Side-chain edits in a minibinder against a putative Tropicimonas acetyltransferase

Target, a putative acetyltransferase from Tropicimonas (possibly a single domain of it): MSAAQIRRGDPREPGATALLRASQEIMHASSPPEARNYLPIDKLVAPEIHFFVAEVGEDAQGCVALAERDGYGEVKSMFVRADMRGSGLAAELLAHVEQEARQLGFPLMLLETGTELKAALRFYERSGYAYRGAFGDYTPTPWSLYMEKAL

Starting design, a 93-residue minibinder: MRFRESFPSFEEVRELAYFIMNVLDTLPDDEDRLAEALGRSMYDNYLPPLRESGRLSFEDFLEEVREAIRSARSDEELVEYLAALIERYLRAQ

The predicted pose of the binder on its target:
Amino acid sequence: MSAAQIRRGDPREPGATALLRASQEIMHASSPPEARNYLPIDKLVAPEIHFFVAEVGEDAQGCVALAERDGYGEVKSMFVRADMRGSGLAAELLAHVEQEARQLGFPLMLLETGTELKAALRFYERSGYAYRGAFGDYTPTPWSLYMEKAL
Amino acid sequence: MRFRESFPSFEEVRELAYFIMNVLDTLPDDEDRLAEALGRSMYDNYLPPLRESGRLSFEDFLEEVREAIRSARSDEELVEYLAALIERYLRAQ
Repeated sequence: MSAAQIRRGDPREPGATALLRASQEIMHASSPPEARNYLPIDKLVAPEIHFFVAEVGEDAQGCVALAERDGYGEVKSMFVRADMRGSGLAAELLAHVEQEARQLGFPLMLLETGTELKAALRFYERSGYAYRGAFGDYTPTPWSLYMEKAL
Repeated sequence: MRFRESFPSFEEVRELAYFIMNVLDTLPDDEDRLAEALGRSMYDNYLPPLRESGRLSFEDFLEEVREAIRSARSDEELVEYLAALIERYLRAQ
């Protein structure tokens, strides 16, 4: 269990922006441009996006967004700082957005992960996610895996 | 998602199959995990016409993917089996 508190936040808050840029830097270092499927900050402020920040004290340590889609919720912008790895924070963030999706009445949570290392796939598998093909506006590519969970 | 008007090329199937195999490589004895990832990805990405028509269930396709994994003597042979399998179903439309 982490000592973090999860709250609704704005991706433009300095702590949240720092987390998002750190995540994007890792993605840029590990994947080609065509495999980078993150939402830029100006898209994360859209009204269909629910953004959450995990803080220890005032220090932002992780984030995740729930995007409302047509008939499902989509996990976006999941990131946890390296020093919080193994703390359970990613699982707490995921459970939080799953609860938000249930409260909004979505029967299904979907995600795309392509450049995340094998640990990210293992994490989602342990969280009850199963593989599937591309969804929504995603085009099938050799860079991405897609997963789903019934809520 | 946009429907394809033609079936995937061998190279498209090869690239996706190798991506999935490489990502899952740290669990080499987990045949069921590999089959699920390959099977679901290819069924949803390449076979929507058969899913929508009810002519091929995911479970029947998944069993063919499992057989291909068991039968292949190399990664390249597995890719050949999967591409041929997809082409066979799409041509039978």

The target site combines a helical stretch bearing Leu121 and Glu125, a loop running through Tyr131, Arg132, Gly133 and Ala134, and a loop segment from Pro140 to Trp143 that leads into a strand at Ser144 and Leu145. The starting binder meets it with helices 1 and 2. On helix 1, Phe19 lies across the target's Gly114 and Pro142 to Leu145, flanked by Glu15, Ile20 and Val23. On helix 2, Arg33 forms a salt bridge with the target's Glu125, Ala37 and Arg40 rest against Tyr131, and Asp44 and Asn45 hydrogen bond to the backbone of Gly133 and Ala134, respectively.

Every structure and outcome described here is a computed view of the interface, and none is a laboratory measurement. Each mutant is made from, and compared with, the best design so far, and edited positions always belong to the binder.

(1) Thr26Tyr + Arg33Ile + Ala37Phe is predicted to impair binding, and the starting design is kept. Thr26, on helix 1, has no stable partner to lose. On helix 2, however, isoleucine cannot reproduce the salt bridge from Arg33 to the target's Glu125, and phenylalanine puts a large ring where a methyl group meets the target's Tyr131. Lost charge pairing and crowding are both plausible causes, but the mutant cannot be placed reliably, so its contacts are unknown.

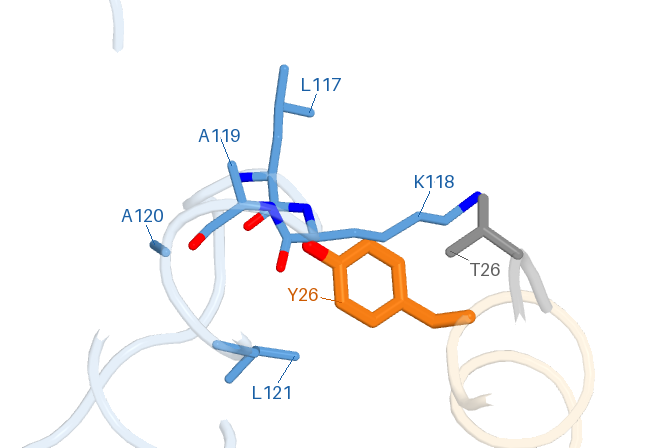
Thr26Tyr, overlaid on the earlier design's pose near the target's Leu117 to Leu121, with the old side chain in gray, the new one in orange and target residues in blue. In every panel, a dashed line is a polar contact in that particular model; a bond that most other predictions lack is treated as absent in the text.

(2) Phe19Gln + Leu24Lys is a poorer predicted binder and is set aside. Both edits make helix 1 more polar. Phe19 covers the target's Pro142, Trp143 and Leu145, among others, while Leu24 only grazes Leu121 and Tyr131. No dependable complex emerges, which suggests that this largely nonpolar surface is poorly served by an amide and a charged amine, though the two effects cannot be separated.

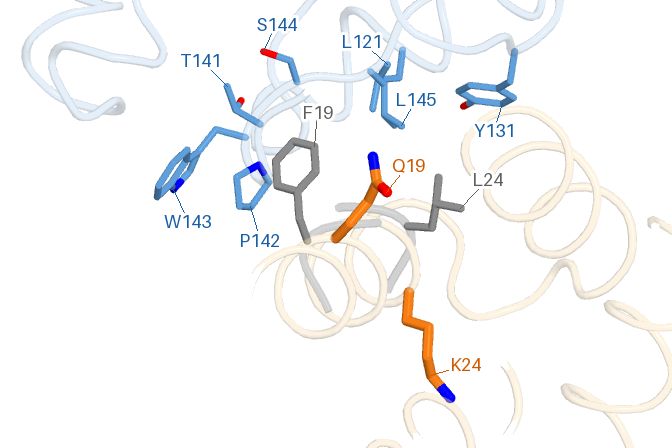
Phe19Gln + Leu24Lys, with the target's Leu121, Tyr131 and Thr141 to Leu145.

(3) Arg33Tyr + Asp44Lys comes out behind in the prediction, leaving the starting design in place. These helix 2 edits remove the charged partner of the target's Glu125 and the carboxylate that bonds to the backbone of Gly133. Tyrosine has no positive charge, and lysine cannot accept a hydrogen bond as aspartate does. Either loss could explain why the mutant finds no well-defined position on the target.

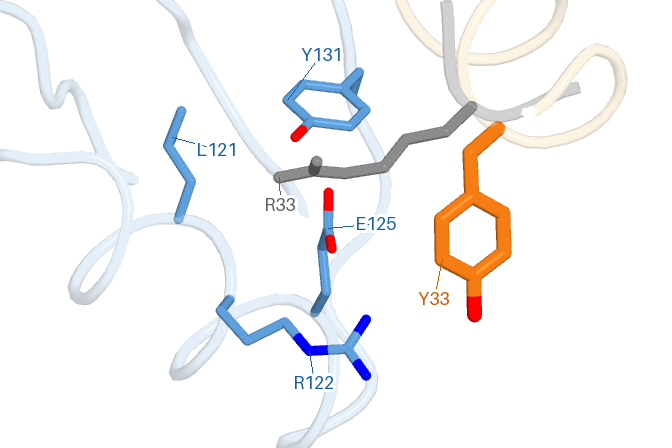
Arg33Tyr, overlaid on the earlier design's pose, with the target's Leu121, Arg122, Glu125 and Tyr131.

(4) Glu15Gln leaves predicted binding essentially unchanged and is not adopted. This helix 1 residue rests on the target's Pro142 both before and after the edit. Glutamine has nearly the shape of glutamate without its charge, so the contact appears to depend little on that charge.

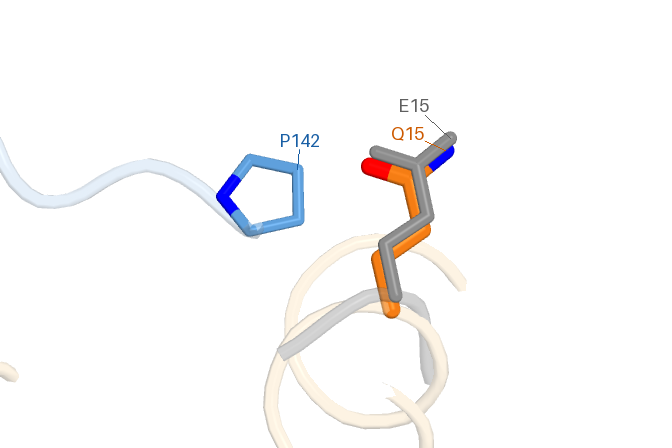
Glu15Gln beside the target's Pro142.

(5) With Glu15Phe + Glu36Gln + Ala37Lys, the prediction is of poorer binding, and the edits are dropped. Beforehand, Glu15 contacts the target's Pro142, while on helix 2 Glu36 skims Tyr131 and Ala37 sits against it. The mutant's placement is too uncertain to give new contacts. As in mutant 1, a much larger residue replaces Ala37, which hints at limited room there, although neither mutant tests that edit alone.

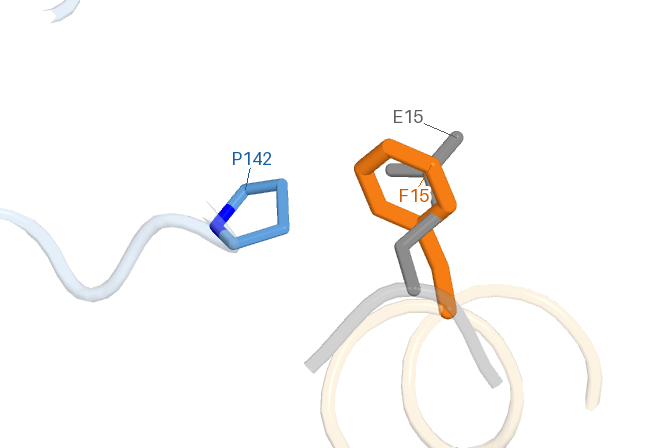
Glu15Phe, overlaid on the earlier design's pose, beside the target's Pro142.

(6) Asn22Arg is predicted to improve binding and becomes the best design so far. Asn22, on helix 1, only brushes the target's Lys118, whereas Arg22 forms a salt bridge with Glu116 in a target loop. The longer, positively charged side chain evidently reaches an acidic partner that asparagine leaves unused. Because the edit is made alone, the gain can be assigned to it.

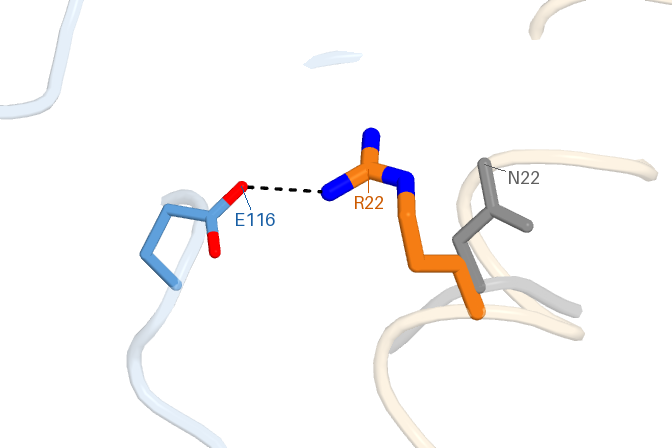
Asn22Arg with the target's Glu116.

(7) Pro28Ala + Ser41Val comes out ahead in the prediction, and both edits are carried forward. Loop position 28 has no lasting target contact in either form, and on helix 2 Val41 lies just as lightly against the target's Arg132, Gly133 and Leu145 as serine does. The binder as a whole shifts, however. Its Tyr18 now meets Pro142, and Arg22 gains hydrogen bonds to Thr115 and the Pro142 backbone, while Phe19 leaves Trp143 and Ser144 and Ile20 leaves Leu145. The benefit may come from this reseating of helix 1, but the contacts do not show which edit drives it.

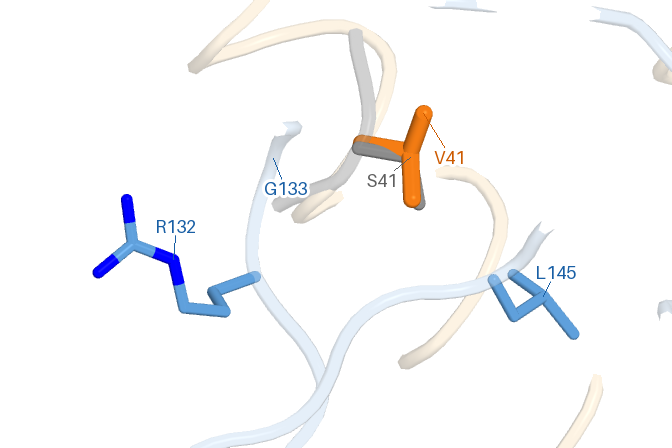
Ser41Val with the target's Arg132, Gly133 and Leu145.

(8) Tyr18Glu + Leu27Phe is a better predicted binder and takes over as the best design so far. Both positions are on helix 1. Glu18 keeps the contact that tyrosine has with the target's Pro142. Leu27 is at the edge of reach of Leu121 and Tyr131, whereas Phe27 settles against Tyr131 and Leu145; meanwhile the binder's Thr26 loses contact with Lys118. An aromatic ring filling this nonpolar patch is an attractive explanation, though Glu18 may also contribute.

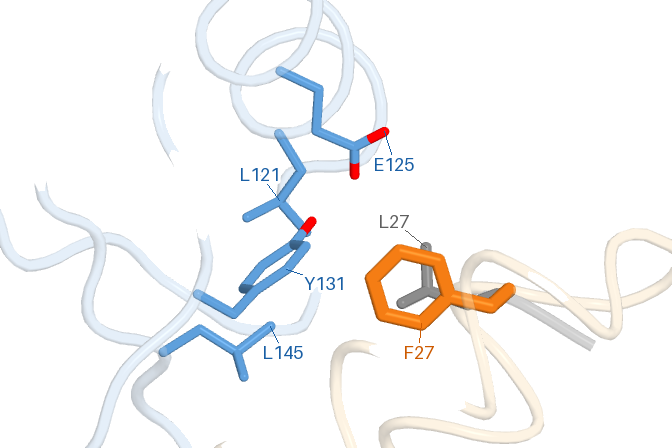
Leu27Phe with the target's Leu121, Glu125, Tyr131 and Leu145.

(9) Glu18Lys + Arg40Met is predicted to impair binding severely and is discarded. Lys18 on helix 1 still touches the target's Pro142, and Met40 on helix 2 still lies against Tyr131 and Arg132. Elsewhere, the binder's Glu15 gains contact with Pro142, but Asn45 loses its hydrogen bond to the Ala134 backbone. That loss may matter, as may reversing one charge and removing another, but such modest contact changes do not fully explain so large a decline.

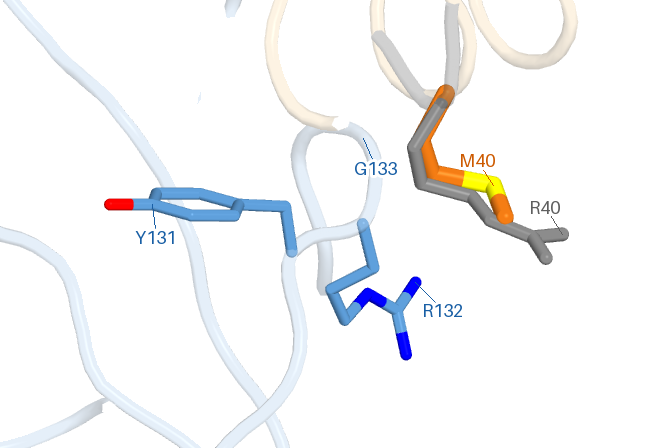
Arg40Met with the target's Tyr131, Arg132 and Gly133.

(10) Leu82Val makes no appreciable difference to predicted binding, so mutant 8 remains the best design so far. The position is on helix 4, away from the target, and one aliphatic side chain replaces another. The binder's Glu15 comes to rest on the target's Pro142, without evident benefit.

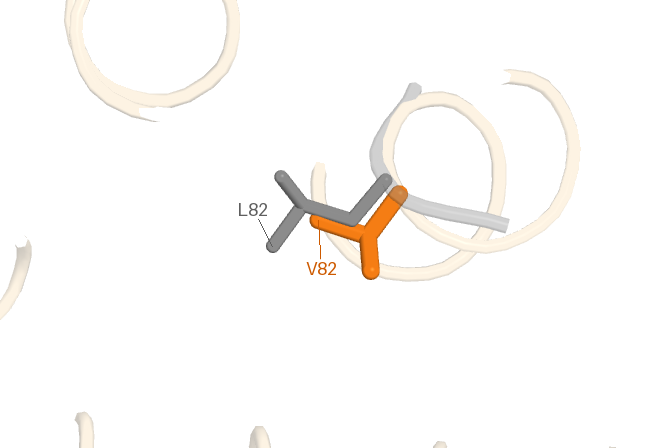
Leu82Val, with no target residue near enough to be drawn.

(11) Glu15Lys + Glu18Arg + Thr26Ala falls far behind in the prediction and is not kept. All three edits lie on helix 1, and the binder moves. Lys15 contacts the target's Pro142, which Glu15 only grazes, but Arg18 loses its hold on that proline. Thr26 by this stage hydrogen bonds to the backbone of the target's Thr115; alanine lacks the hydroxyl and touches Lys118 instead. The binder's Phe19 trades Thr115 for Leu117, Trp143 and Ser144, and Arg22 loses both its salt bridge to Glu116 and its packing against Pro142. The missing hydroxyl, or added positive charge near Arg22, could be what dislodges the helix.

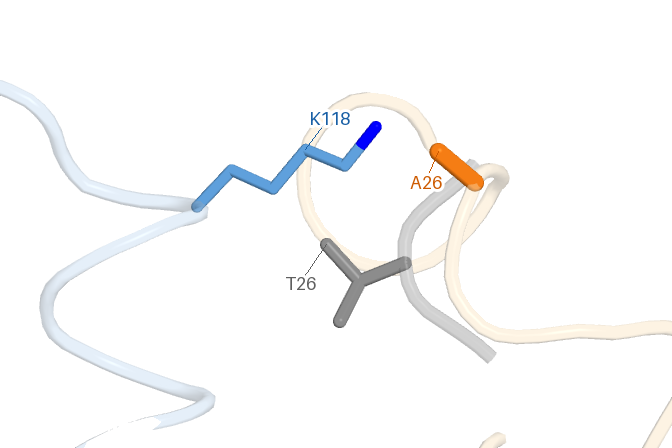
Thr26Ala, with the old binder overlaid on the new pose, beside the target's Lys118.

(12) Phe7Ile is about level with the best design so far in the prediction and is not retained. Neither side chain at this loop position makes a persistent target contact, which fits the neutral result.

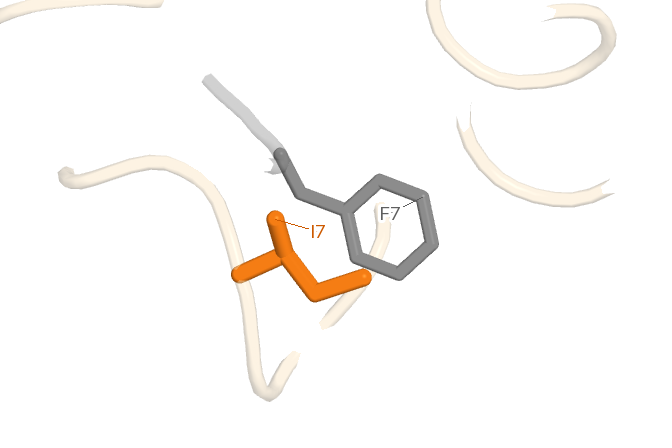
Phe7Ile, with the old binder overlaid on the new pose and no target residue near enough to be drawn.

(13) Phe19Trp + Arg22His + Asn45Tyr is a much poorer predicted binder and is abandoned. On helix 1, Phe19 fits against the target's Thr115, Pro142 and Leu145, and Arg22 bonds to Thr115, Glu116 and the Pro142 backbone. On helix 2, Asn45 bonds to the Ala134 backbone. Histidine is shorter than arginine and mostly uncharged, while tryptophan and tyrosine add bulk. Any of these could upset the fit, and no credible binding arrangement is found to distinguish them.

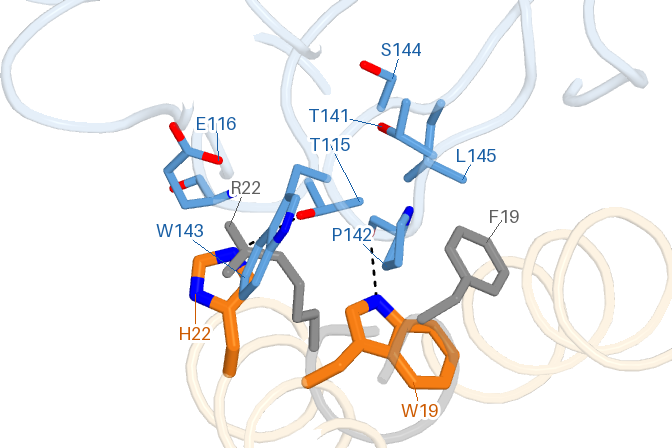
Arg22His + Phe19Trp with the target's Thr115, Glu116 and Thr141 to Leu145.

(14) For Glu18His + Arg22Leu, predicted binding drops sharply, and mutant 8 again stands. Glu18 supplies a contact with the target's Pro142, and Arg22 supplies a salt bridge and hydrogen bonds that a leucine side chain cannot make. The mutant has no trustworthy position on the target. Together with mutants 6 and 13, this points to the importance of arginine here, although His18 may share responsibility.

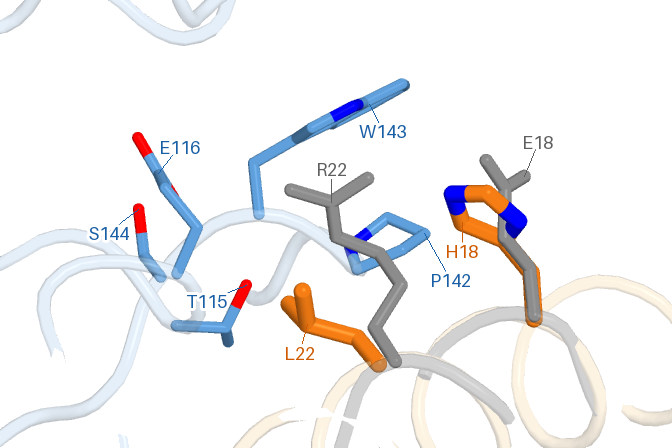
Arg22Leu + Glu18His, overlaid on the earlier design's pose, with the target's Thr115, Glu116, Pro142, Trp143 and Ser144.

(15) Ser9Asn + Glu15Met + Asp75Pro is predicted to improve binding, and all three edits are kept. Position 9, in a loop, and position 15's distant companion edit at 75, on helix 4, make no regular target contact before or after. Glu15 only skims the target's Pro140 and Pro142, whereas Met15 lies against Pro142. A flexible nonpolar side chain plausibly suits the proline ring, but glutamate reaches it in mutant 10 without gain, and the other two edits may act indirectly.

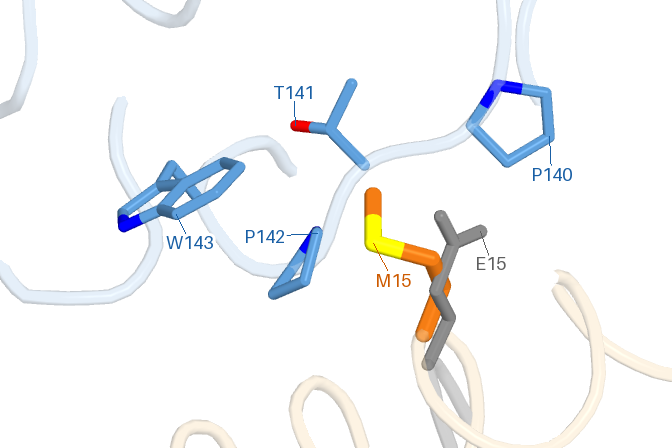
Glu15Met with the target's Pro140, Thr141, Pro142 and Trp143.

Mutant 15 is the best design overall, with a confidently modelled interface and far better predicted binding than the start. It carries Ser9Asn, Glu15Met, Tyr18Glu, Asn22Arg, Leu27Phe, Pro28Ala, Ser41Val and Asp75Pro.

Final design: MRFRESFPNFEEVRMLAEFIMRVLDTFADDEDRLAEALGRVMYDNYLPPLRESGRLSFEDFLEEVREAIRSARSPEELVEYLAALIERYLRAQ

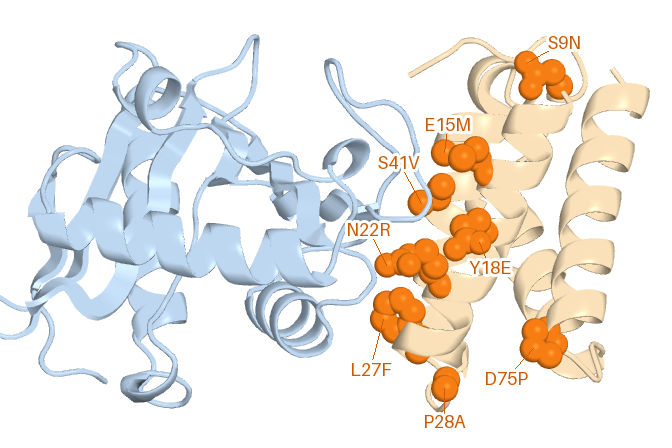
The whole final complex, with the target in pale blue, the binder in pale orange and side chains that differ from the start as orange spheres.

On binder helix 1, the predictions favor arginine at 22, the only improving edit tested alone, to engage the target's Glu116, Thr115 and Pro142 backbone. Around it they favor phenylalanine at 19 and 27 over the target's Pro142, Leu145 and Tyr131, threonine at 26 for the Thr115 backbone, and methionine at 15 and glutamate at 18 against Pro142. On helix 2, they favor keeping Arg33 paired with the target's Glu125, despite the like charge of nearby Arg122, a small Ala37 with Glu36 and Arg40 against Tyr131, and Asp44 and Asn45 bonded to the backbone of Gly133 and Ala134. The changes to avoid, all inferred from combined edits, are replacing Phe19, Arg22 or Arg33, enlarging position 37, placing positive charge at 18, and removing the side chains that hydrogen bond to the target's backbone.